# A nanobody against a Halomonas ankyrin repeat protein

The target is an ankyrin repeat domain-containing protein from Halomonas sp. FME63.

Target sequence, possibly a single domain of the protein: MTRSYTATDFFQGPQLAMAEAIERNDMEVLRQGAEHGIDLHARGDRQITLMWFALLQENTDAIRTLVELGVH

Starting nanobody, numbered sequentially along the chain: QVQLVESGGGLVQAGGSLRLSCVVSGSISKRNNMGWYRQAPGKQRELVAAILNDGTAIYVDSVKGRFTISKDNAKKTVYLQMNSLKPEDTADYFCNLNSVDLELQEVWGQGTQVTVSS

The predicted pose of the binder on its target:
């Protein structure tokens, strides 16, 4: 069986809100987070990044949004 | 285990063209994105172009219409075709890979220098 990962498995605080936005495909929340200075490069548990989380979910909208915001 | 090797940089006159290559050595997850970033002396590294997990290309405004990113999966190579080069394109150009592999979340090449003279 393949375990489904969720945002709370890896992230806390402001980064959790960003990861939850990825889960629900709410790209405006990602853009607002960047605009308000949330660090979208910050690593969560197990050194996981928001980019990794978006790739895991195959969420192309999130991947595109992160790249457009300058996240690598 | 995975390395990115850039090539194709050099000195070129304004208006000229260069083609950068980034060869991926090793195995990577299909869930990845790759891109080209550049860094001029004393400046922060900035995005130039990216090719996403589904093959979609994005470009920053300053290079749209002049640069083309493409991928050859058989050769495990990502290209940046750079046309109508300007002196402000002068920078060290870096290939970047992001993948779902935990040990290879973010990989960078060593860079290739592009110098555009007027």

Every structure and outcome here comes from computational prediction, with no assay behind it.

## CDR3 and CDR2

Step 1, Val100Phe, is predicted to impair binding severely, so the starting design remains the baseline, the best design so far and the one on which each substitution is made. In the binder's CDR3, Val100 rests against target Leu55 and Leu56 while its backbone hydrogen-bonds to target Trp52. With phenylalanine, the binder has no reliable placement. The ring may be too large for a spot that suits a short, branched side chain.

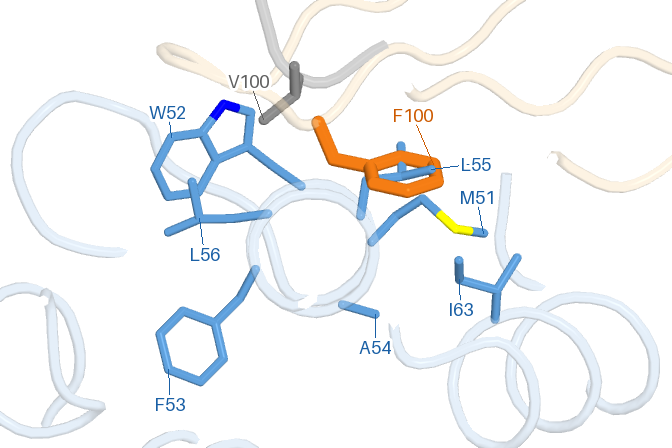
Val100Phe is overlaid on the baseline pose near target Trp52, Leu55 and Leu56, with the old side chain gray, the new one orange and target residues blue. The close-ups each come from a single predicted structure, whose polar contacts are dashed; the discussion ignores those that don't recur across predictions.

Step 2, Thr56Arg, is expected to hurt and is not kept. Thr56 in CDR2 only grazes target Arg64. The longer arginine hydrogen-bonds to the backbone of target Glu58, but binder Ile58 loses its packing against target Glu68. The new bond apparently does not pay for what it disturbs.

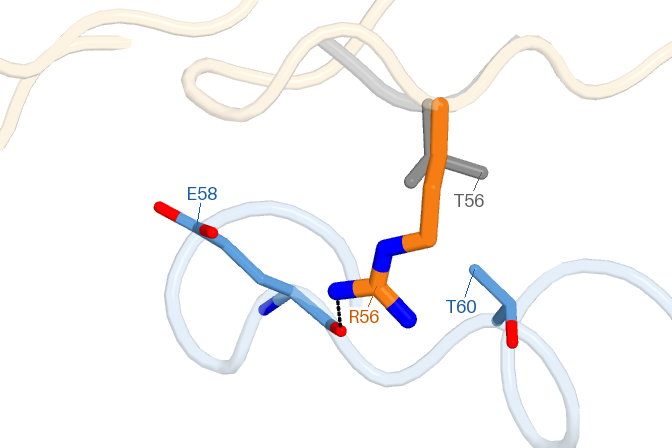
Thr56Arg is shown in the variant's pose with target Glu58 and Thr60.

Step 3 makes Asn98Phe, which is expected to hurt badly and is dropped. Asn98 in CDR3 lies against target Met51. A methionine neighbor might seem to invite a hydrophobic partner, yet the variant yields no trustworthy complex, perhaps because the ring needs more room than the small amide.

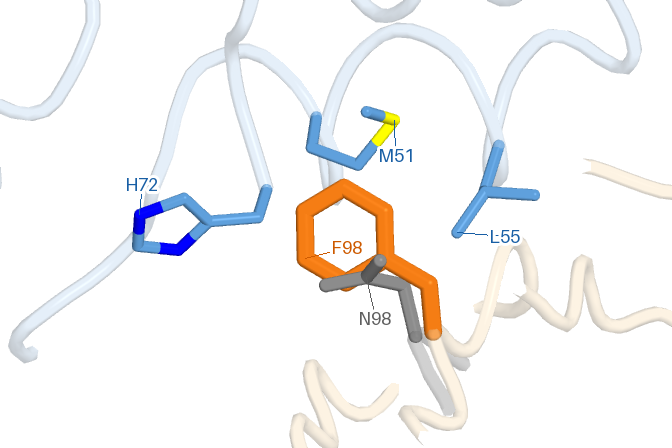
Asn98Phe is overlaid on the baseline pose beside target Met51, Leu55 and His72.

In step 4, Asp101Ser is predicted to impair binding sharply, and the baseline stands. Asp101 in CDR3 hardly reaches target Trp52, but with serine the binder's position becomes uncertain. So slight a contact does not explain the loss.

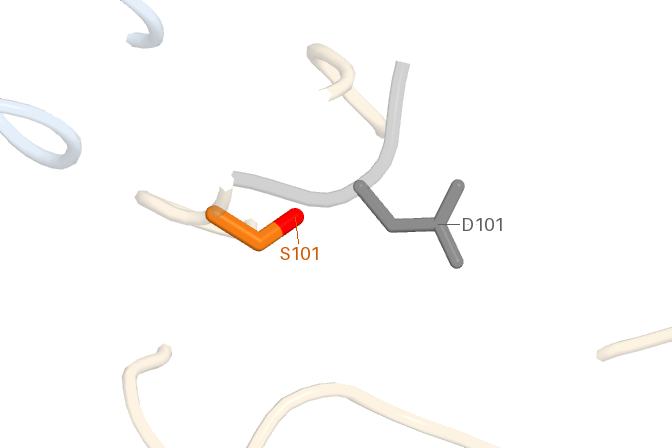
Asp101Ser is overlaid on the baseline pose, with no target residue near enough to draw.

Step 5, Leu102Tyr, is expected to hurt greatly and is set aside. Leu102 in CDR3 meets target Ile48 and Trp52, a nonpolar surface well matched to leucine. The tyrosine variant has no dependable pose. Its longer, flatter shape or its polar hydroxyl could be responsible.

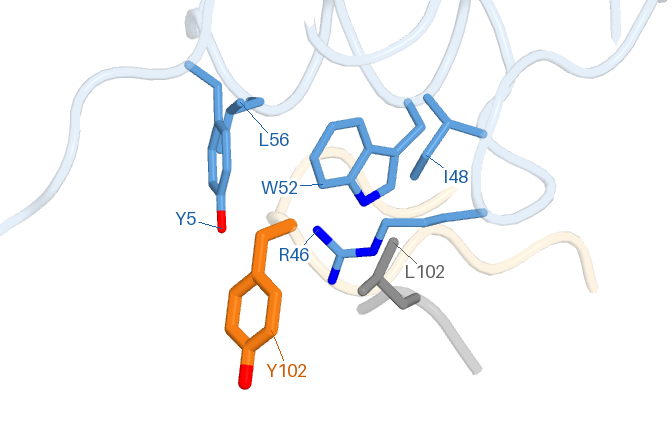
Leu102Tyr is overlaid on the baseline pose among target Tyr5, Arg46, Ile48 and Trp52.

## Polar side chains across the three loops

Step 6, Asn33Tyr, is predicted to impair binding, so asparagine stays. In CDR1, Asn33 touches target Ile63. Tyrosine instead reaches target Met51 and Val67 and hydrogen-bonds to the backbone of target Val71. Meanwhile, binder Asn53 loses its hydrogen bond to target Thr60 and its packing with target Ile63. The substituted residue looks better connected, but its gain seems to come at a neighboring loop's expense.

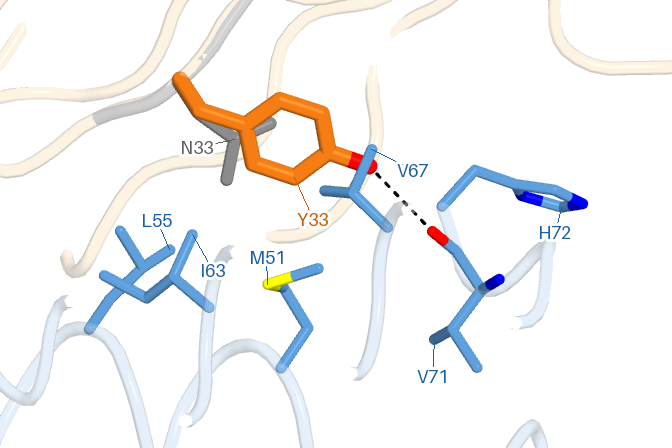
Asn33Tyr appears with target Met51, Ile63, Val67 and Val71.

With Asn98Met in step 7, the prediction is severely impaired binding, and the baseline is unchanged. The asparagine's contact with target Met51 gives way to a complex that cannot be modelled with confidence. Flexible methionine fares as poorly as rigid phenylalanine, which suggests that this CDR3 position needs a small side chain, a polar one, or both.

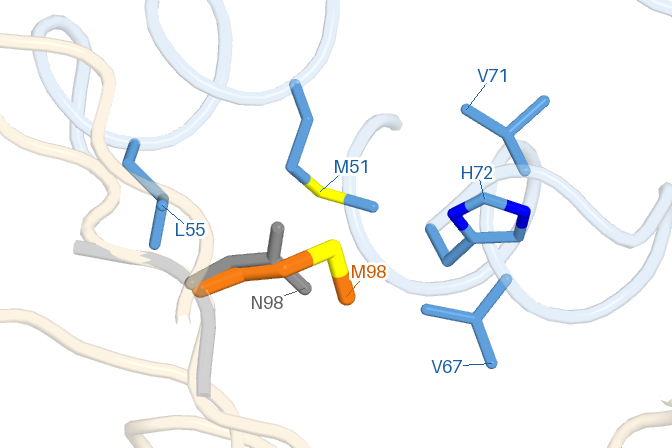
Asn98Met is overlaid on the baseline pose near target Met51, Leu55 and Val67.

Step 8, Asp101Ile, is expected to hurt heavily and is discarded. Where aspartate brushes target Trp52, isoleucine leaves the binder without a credible placement. Serine and isoleucine differ in size and polarity, but both lack the carboxylate, so that group may support the shape of CDR3 or supply a useful charge.

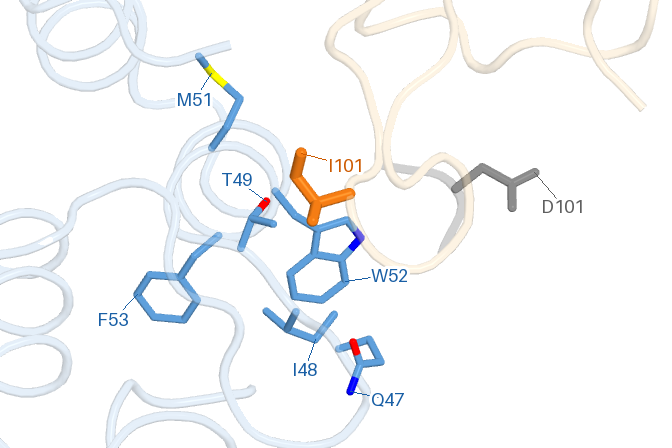
Asp101Ile is overlaid on the baseline pose near target Ile48, Thr49, Met51 and Trp52.

Step 9 introduces Asn53Asp, which is predicted to impair binding strongly and is not retained. Asn53 in CDR2 hydrogen-bonds to target Thr60 and leans on target Ile63, whereas the aspartate variant has no reliable pose. The two residues are nearly the same shape, so the likely cause is the loss of a hydrogen-bond donor or the arrival of a negative charge near target Glu58.

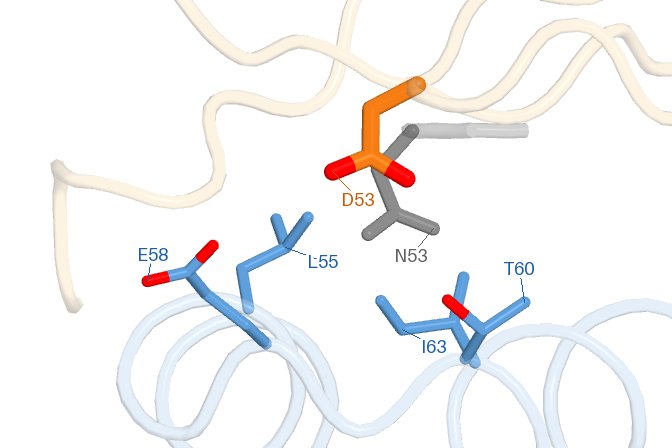
Asn53Asp is overlaid on the baseline pose beside target Glu58, Thr60 and Ile63.

## CDR2 and the target helix around Arg64

Step 10, Ile58Trp, is predicted to improve binding greatly and becomes the new baseline. Ile58 in CDR2 contacts target Val67 and Glu68. Tryptophan spreads across target Thr60, Ile63, Arg64 and Val67, which line one face of a helix. Its broad ring plausibly suits this strip, where even the arginine offers a nonpolar stem.

The whole binder also shifts. Its Asn33 gains a hydrogen bond to the backbone of target Leu55, its Leu52 settles against target Glu58, and its Asp54 comes near that same negative charge. Binder Arg31 gives up its hydrogen bond to the backbone of target Leu56 and its packing with target Glu58, and binder Tyr37 leaves target His72. The predicted gain therefore reflects a rearranged interface, in which earlier contacts cannot be assumed to hold.

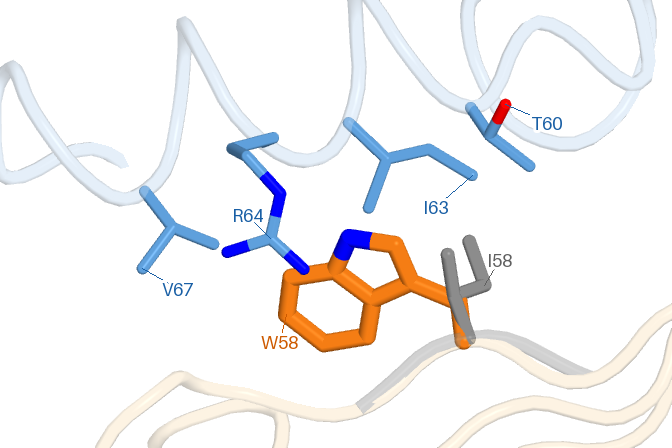
Ile58Trp is shown in the variant's pose with target Thr60, Ile63, Arg64 and Val67.

## The two ends of CDR3

In step 11, Glu106Phe is expected to hurt badly and is left behind. In the baseline's pose, binder Glu106 only skims target Arg43. Phenylalanine finds target Trp52, binder Val100 gains target Leu56, and binder Leu104 gains target Phe10 and Arg46. However, binder Asn98 loses its hydrogen bond to the backbone of target Trp52 and its packing with target Leu56, and the backbone of Val100 loses its bond to target Tyr5. The extra packing seems a poor trade for these interactions.

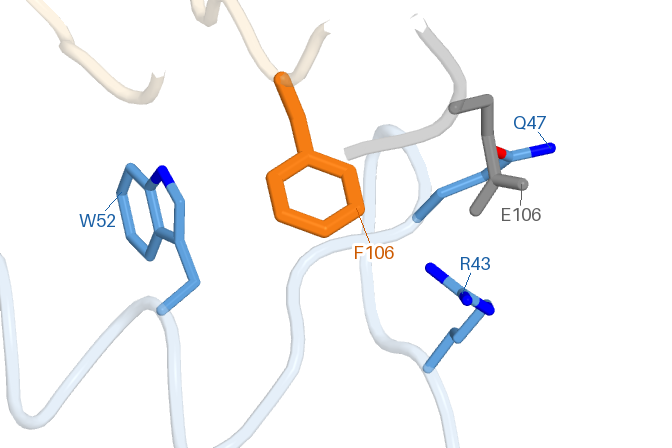
Glu106Phe is shown in the variant's pose with target Arg43, Gln47 and Trp52.

Step 12, Leu97Ile, is expected to help, and it joins Ile58Trp in the baseline. Both side chains make only marginal contact with target Trp52, and the one change elsewhere is that binder Gln105 stops packing against target Ile48. The contacts do not explain the gain. Isoleucine branches closer to the backbone, which may steady the base of CDR3.

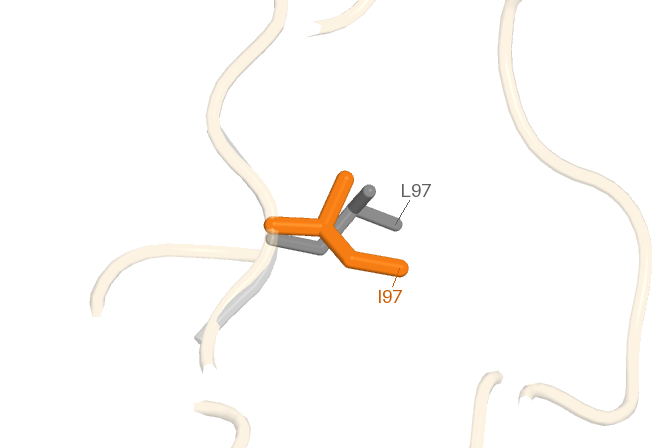
Leu97Ile is shown with no target residue close enough to draw.

Step 13, Ile97Met, is predicted to impair binding severely, so isoleucine is retained. Methionine keeps no consistent contact with the target. Binder Asn98 still hydrogen-bonds to target Trp52, but no longer to its backbone, and comes away from target Leu55 and Leu56. Binder Gln44 and Val100 pick up target His72 and Leu56, respectively. Position 97 may thus act indirectly, with branching helping to hold its neighbor Asn98 in place.

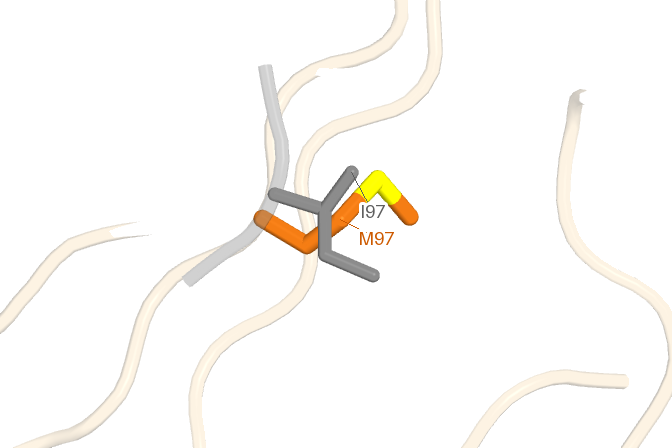
Ile97Met appears without any target residue in drawing range.

## Binder positions 58 and 59

Step 14 makes Trp58Leu, which is expected to hurt greatly and is rejected. Leucine keeps target Thr60 and Ile63 but lets go of target Arg64 and Val67, although binder Val60 now touches the latter. Target Arg64 also loses its hydrogen bond with the backbone of binder Tyr59 and its salt bridge with binder Asp61. Separating Asp61 from the like charge of target Glu68 evidently does not compensate.

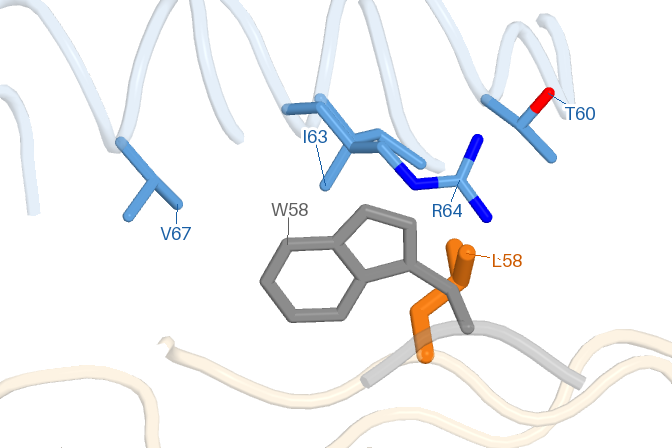
Trp58Leu appears against target Thr60, Ile63, Arg64 and Val67.

Trp58Phe, in step 15, is predicted to leave binding about the same, and the baseline keeps tryptophan. Phenylalanine covers target Ile63 and Arg64, while binder Val60 takes up target Val67 and binder Gln44 meets target His72. Binder Asp61 again moves away from target Glu68, but the polar links to target Arg64 survive. Set beside isoleucine and leucine, this suggests that what matters is an aromatic ring lying against that arginine.

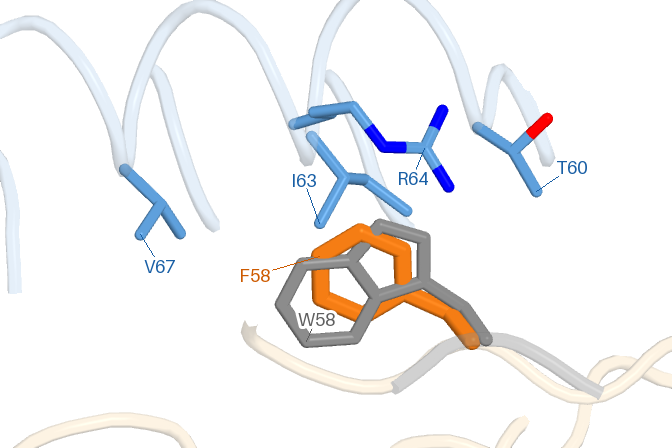
Trp58Phe is drawn with target Thr60, Ile63, Arg64 and Val67.

Step 16, Tyr59Phe, is expected to hurt severely and is not adopted. Tyr59 in CDR2 hydrogen-bonds to target Arg64 through its backbone, which phenylalanine could also do. Even so, removing just the hydroxyl leaves no convincing pose, a result the interface contacts cannot account for.

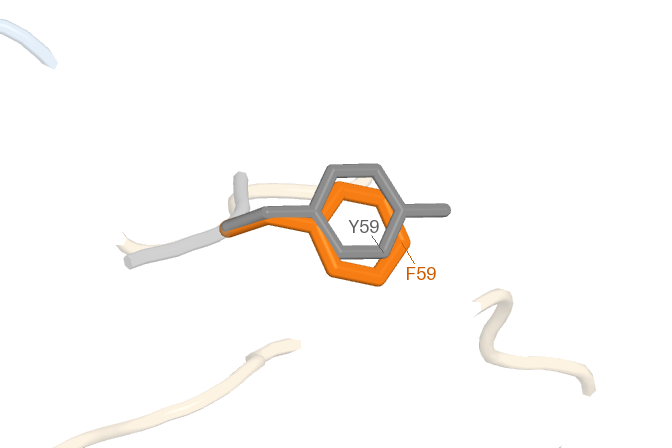
Tyr59Phe is shown with no target residue near enough to include.

In step 17, Tyr59Ile is predicted to impair binding sharply, and tyrosine stays. The backbone bond to target Arg64 disappears, and isoleucine makes no lasting contact with the target. Both replacements lack the hydroxyl, so the complete tyrosine side chain may help position this stretch of backbone from within the nanobody.

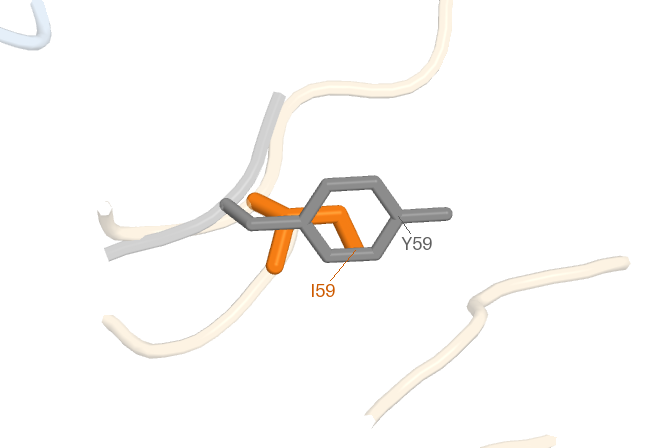
Tyr59Ile is drawn with no target residue close by.

## CDR1

Step 18, Asn33Leu, is expected to hurt badly, leaving the baseline as it is. Leucine cannot make the asparagine's side-chain hydrogen bonds, and the link to the backbone of target Leu55 is replaced by packing with target Met51, Ile63 and Val67. The binder shifts, and its Arg31 and Tyr37 recover their starting contacts. Binder Leu52 and Asp54 move off target Glu58, and binder Trp58 loses target Thr60. As with tyrosine, a more hydrophobic residue here seems to reach toward target Met51 and Val67 at the cost of CDR2's contacts.

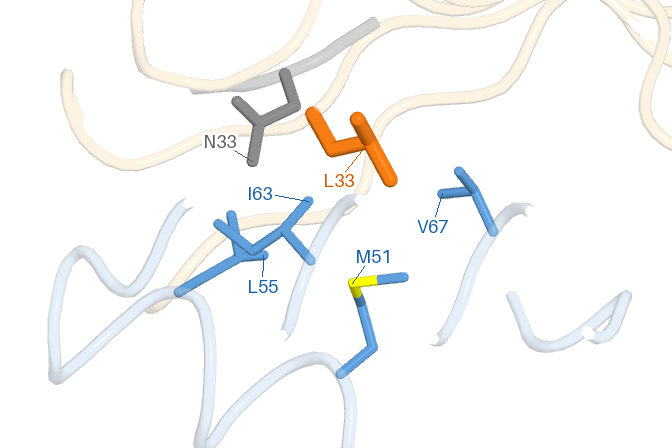
Asn33Leu is shown in the variant's pose with target Met51, Leu55, Ile63 and Val67.

## The interface as a whole

The best design is Ile58Trp + Leu97Ile. It is predicted to bind far better than the starting nanobody, and its interface is modelled with confidence.

Final sequence: QVQLVESGGGLVQAGGSLRLSCVVSGSISKRNNMGWYRQAPGKQRELVAAILNDGTAWYVDSVKGRFTISKDNAKKTVYLQMNSLKPEDTADYFCNINSVDLELQEVWGQGTQVTVSS

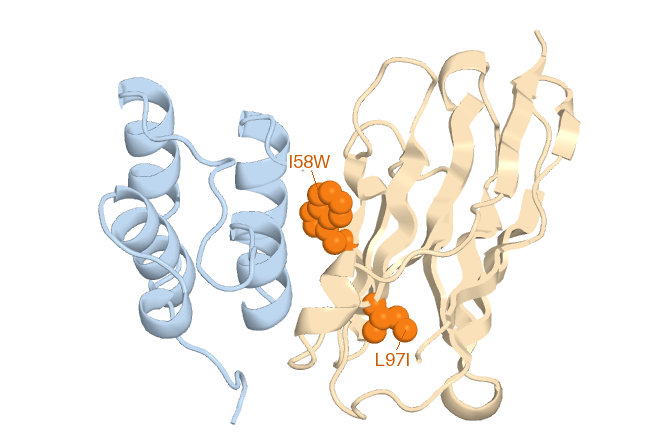
The final complex shows the target in pale blue and the binder in pale orange, with the Ile58Trp and Leu97Ile side chains as orange spheres.

The predictions favor a binder that holds two neighboring parts of this target. The helix bearing target Thr60, Ile63, Arg64 and Val67 calls for an aromatic residue at binder position 58, with tryptophan and phenylalanine about equal and the aliphatic side chains tried much poorer. The backbone of binder Tyr59 and the carboxylate of binder Asp61 add polar links to target Arg64.

Around target Trp52, Leu55 and Leu56, the predictions favor small amides despite the nonpolar surface: binder Asn33 and Asn98 both hydrogen-bond to the target's backbone there. Binder Leu104 and Gln105 also lie against target Trp52. Nearby, binder Val100 meets target Tyr5, binder Leu102 meets target Phe10 and Arg46, and binder Arg31 forms a salt bridge with target Glu58. Isoleucine is the best of the residues tried at binder position 97, probably as support for the loop.

In the binder, the predictions argue against larger or more hydrophobic residues at 33 and 98, and against aromatic rings at 100, 102 and 106. They also favor keeping Asn53, Tyr59 and Asp101, where even modest changes are costly. Positions 53, 98, 100, 101 and 102 are tested only in the starting pose, so their preferences are less certain in the final one.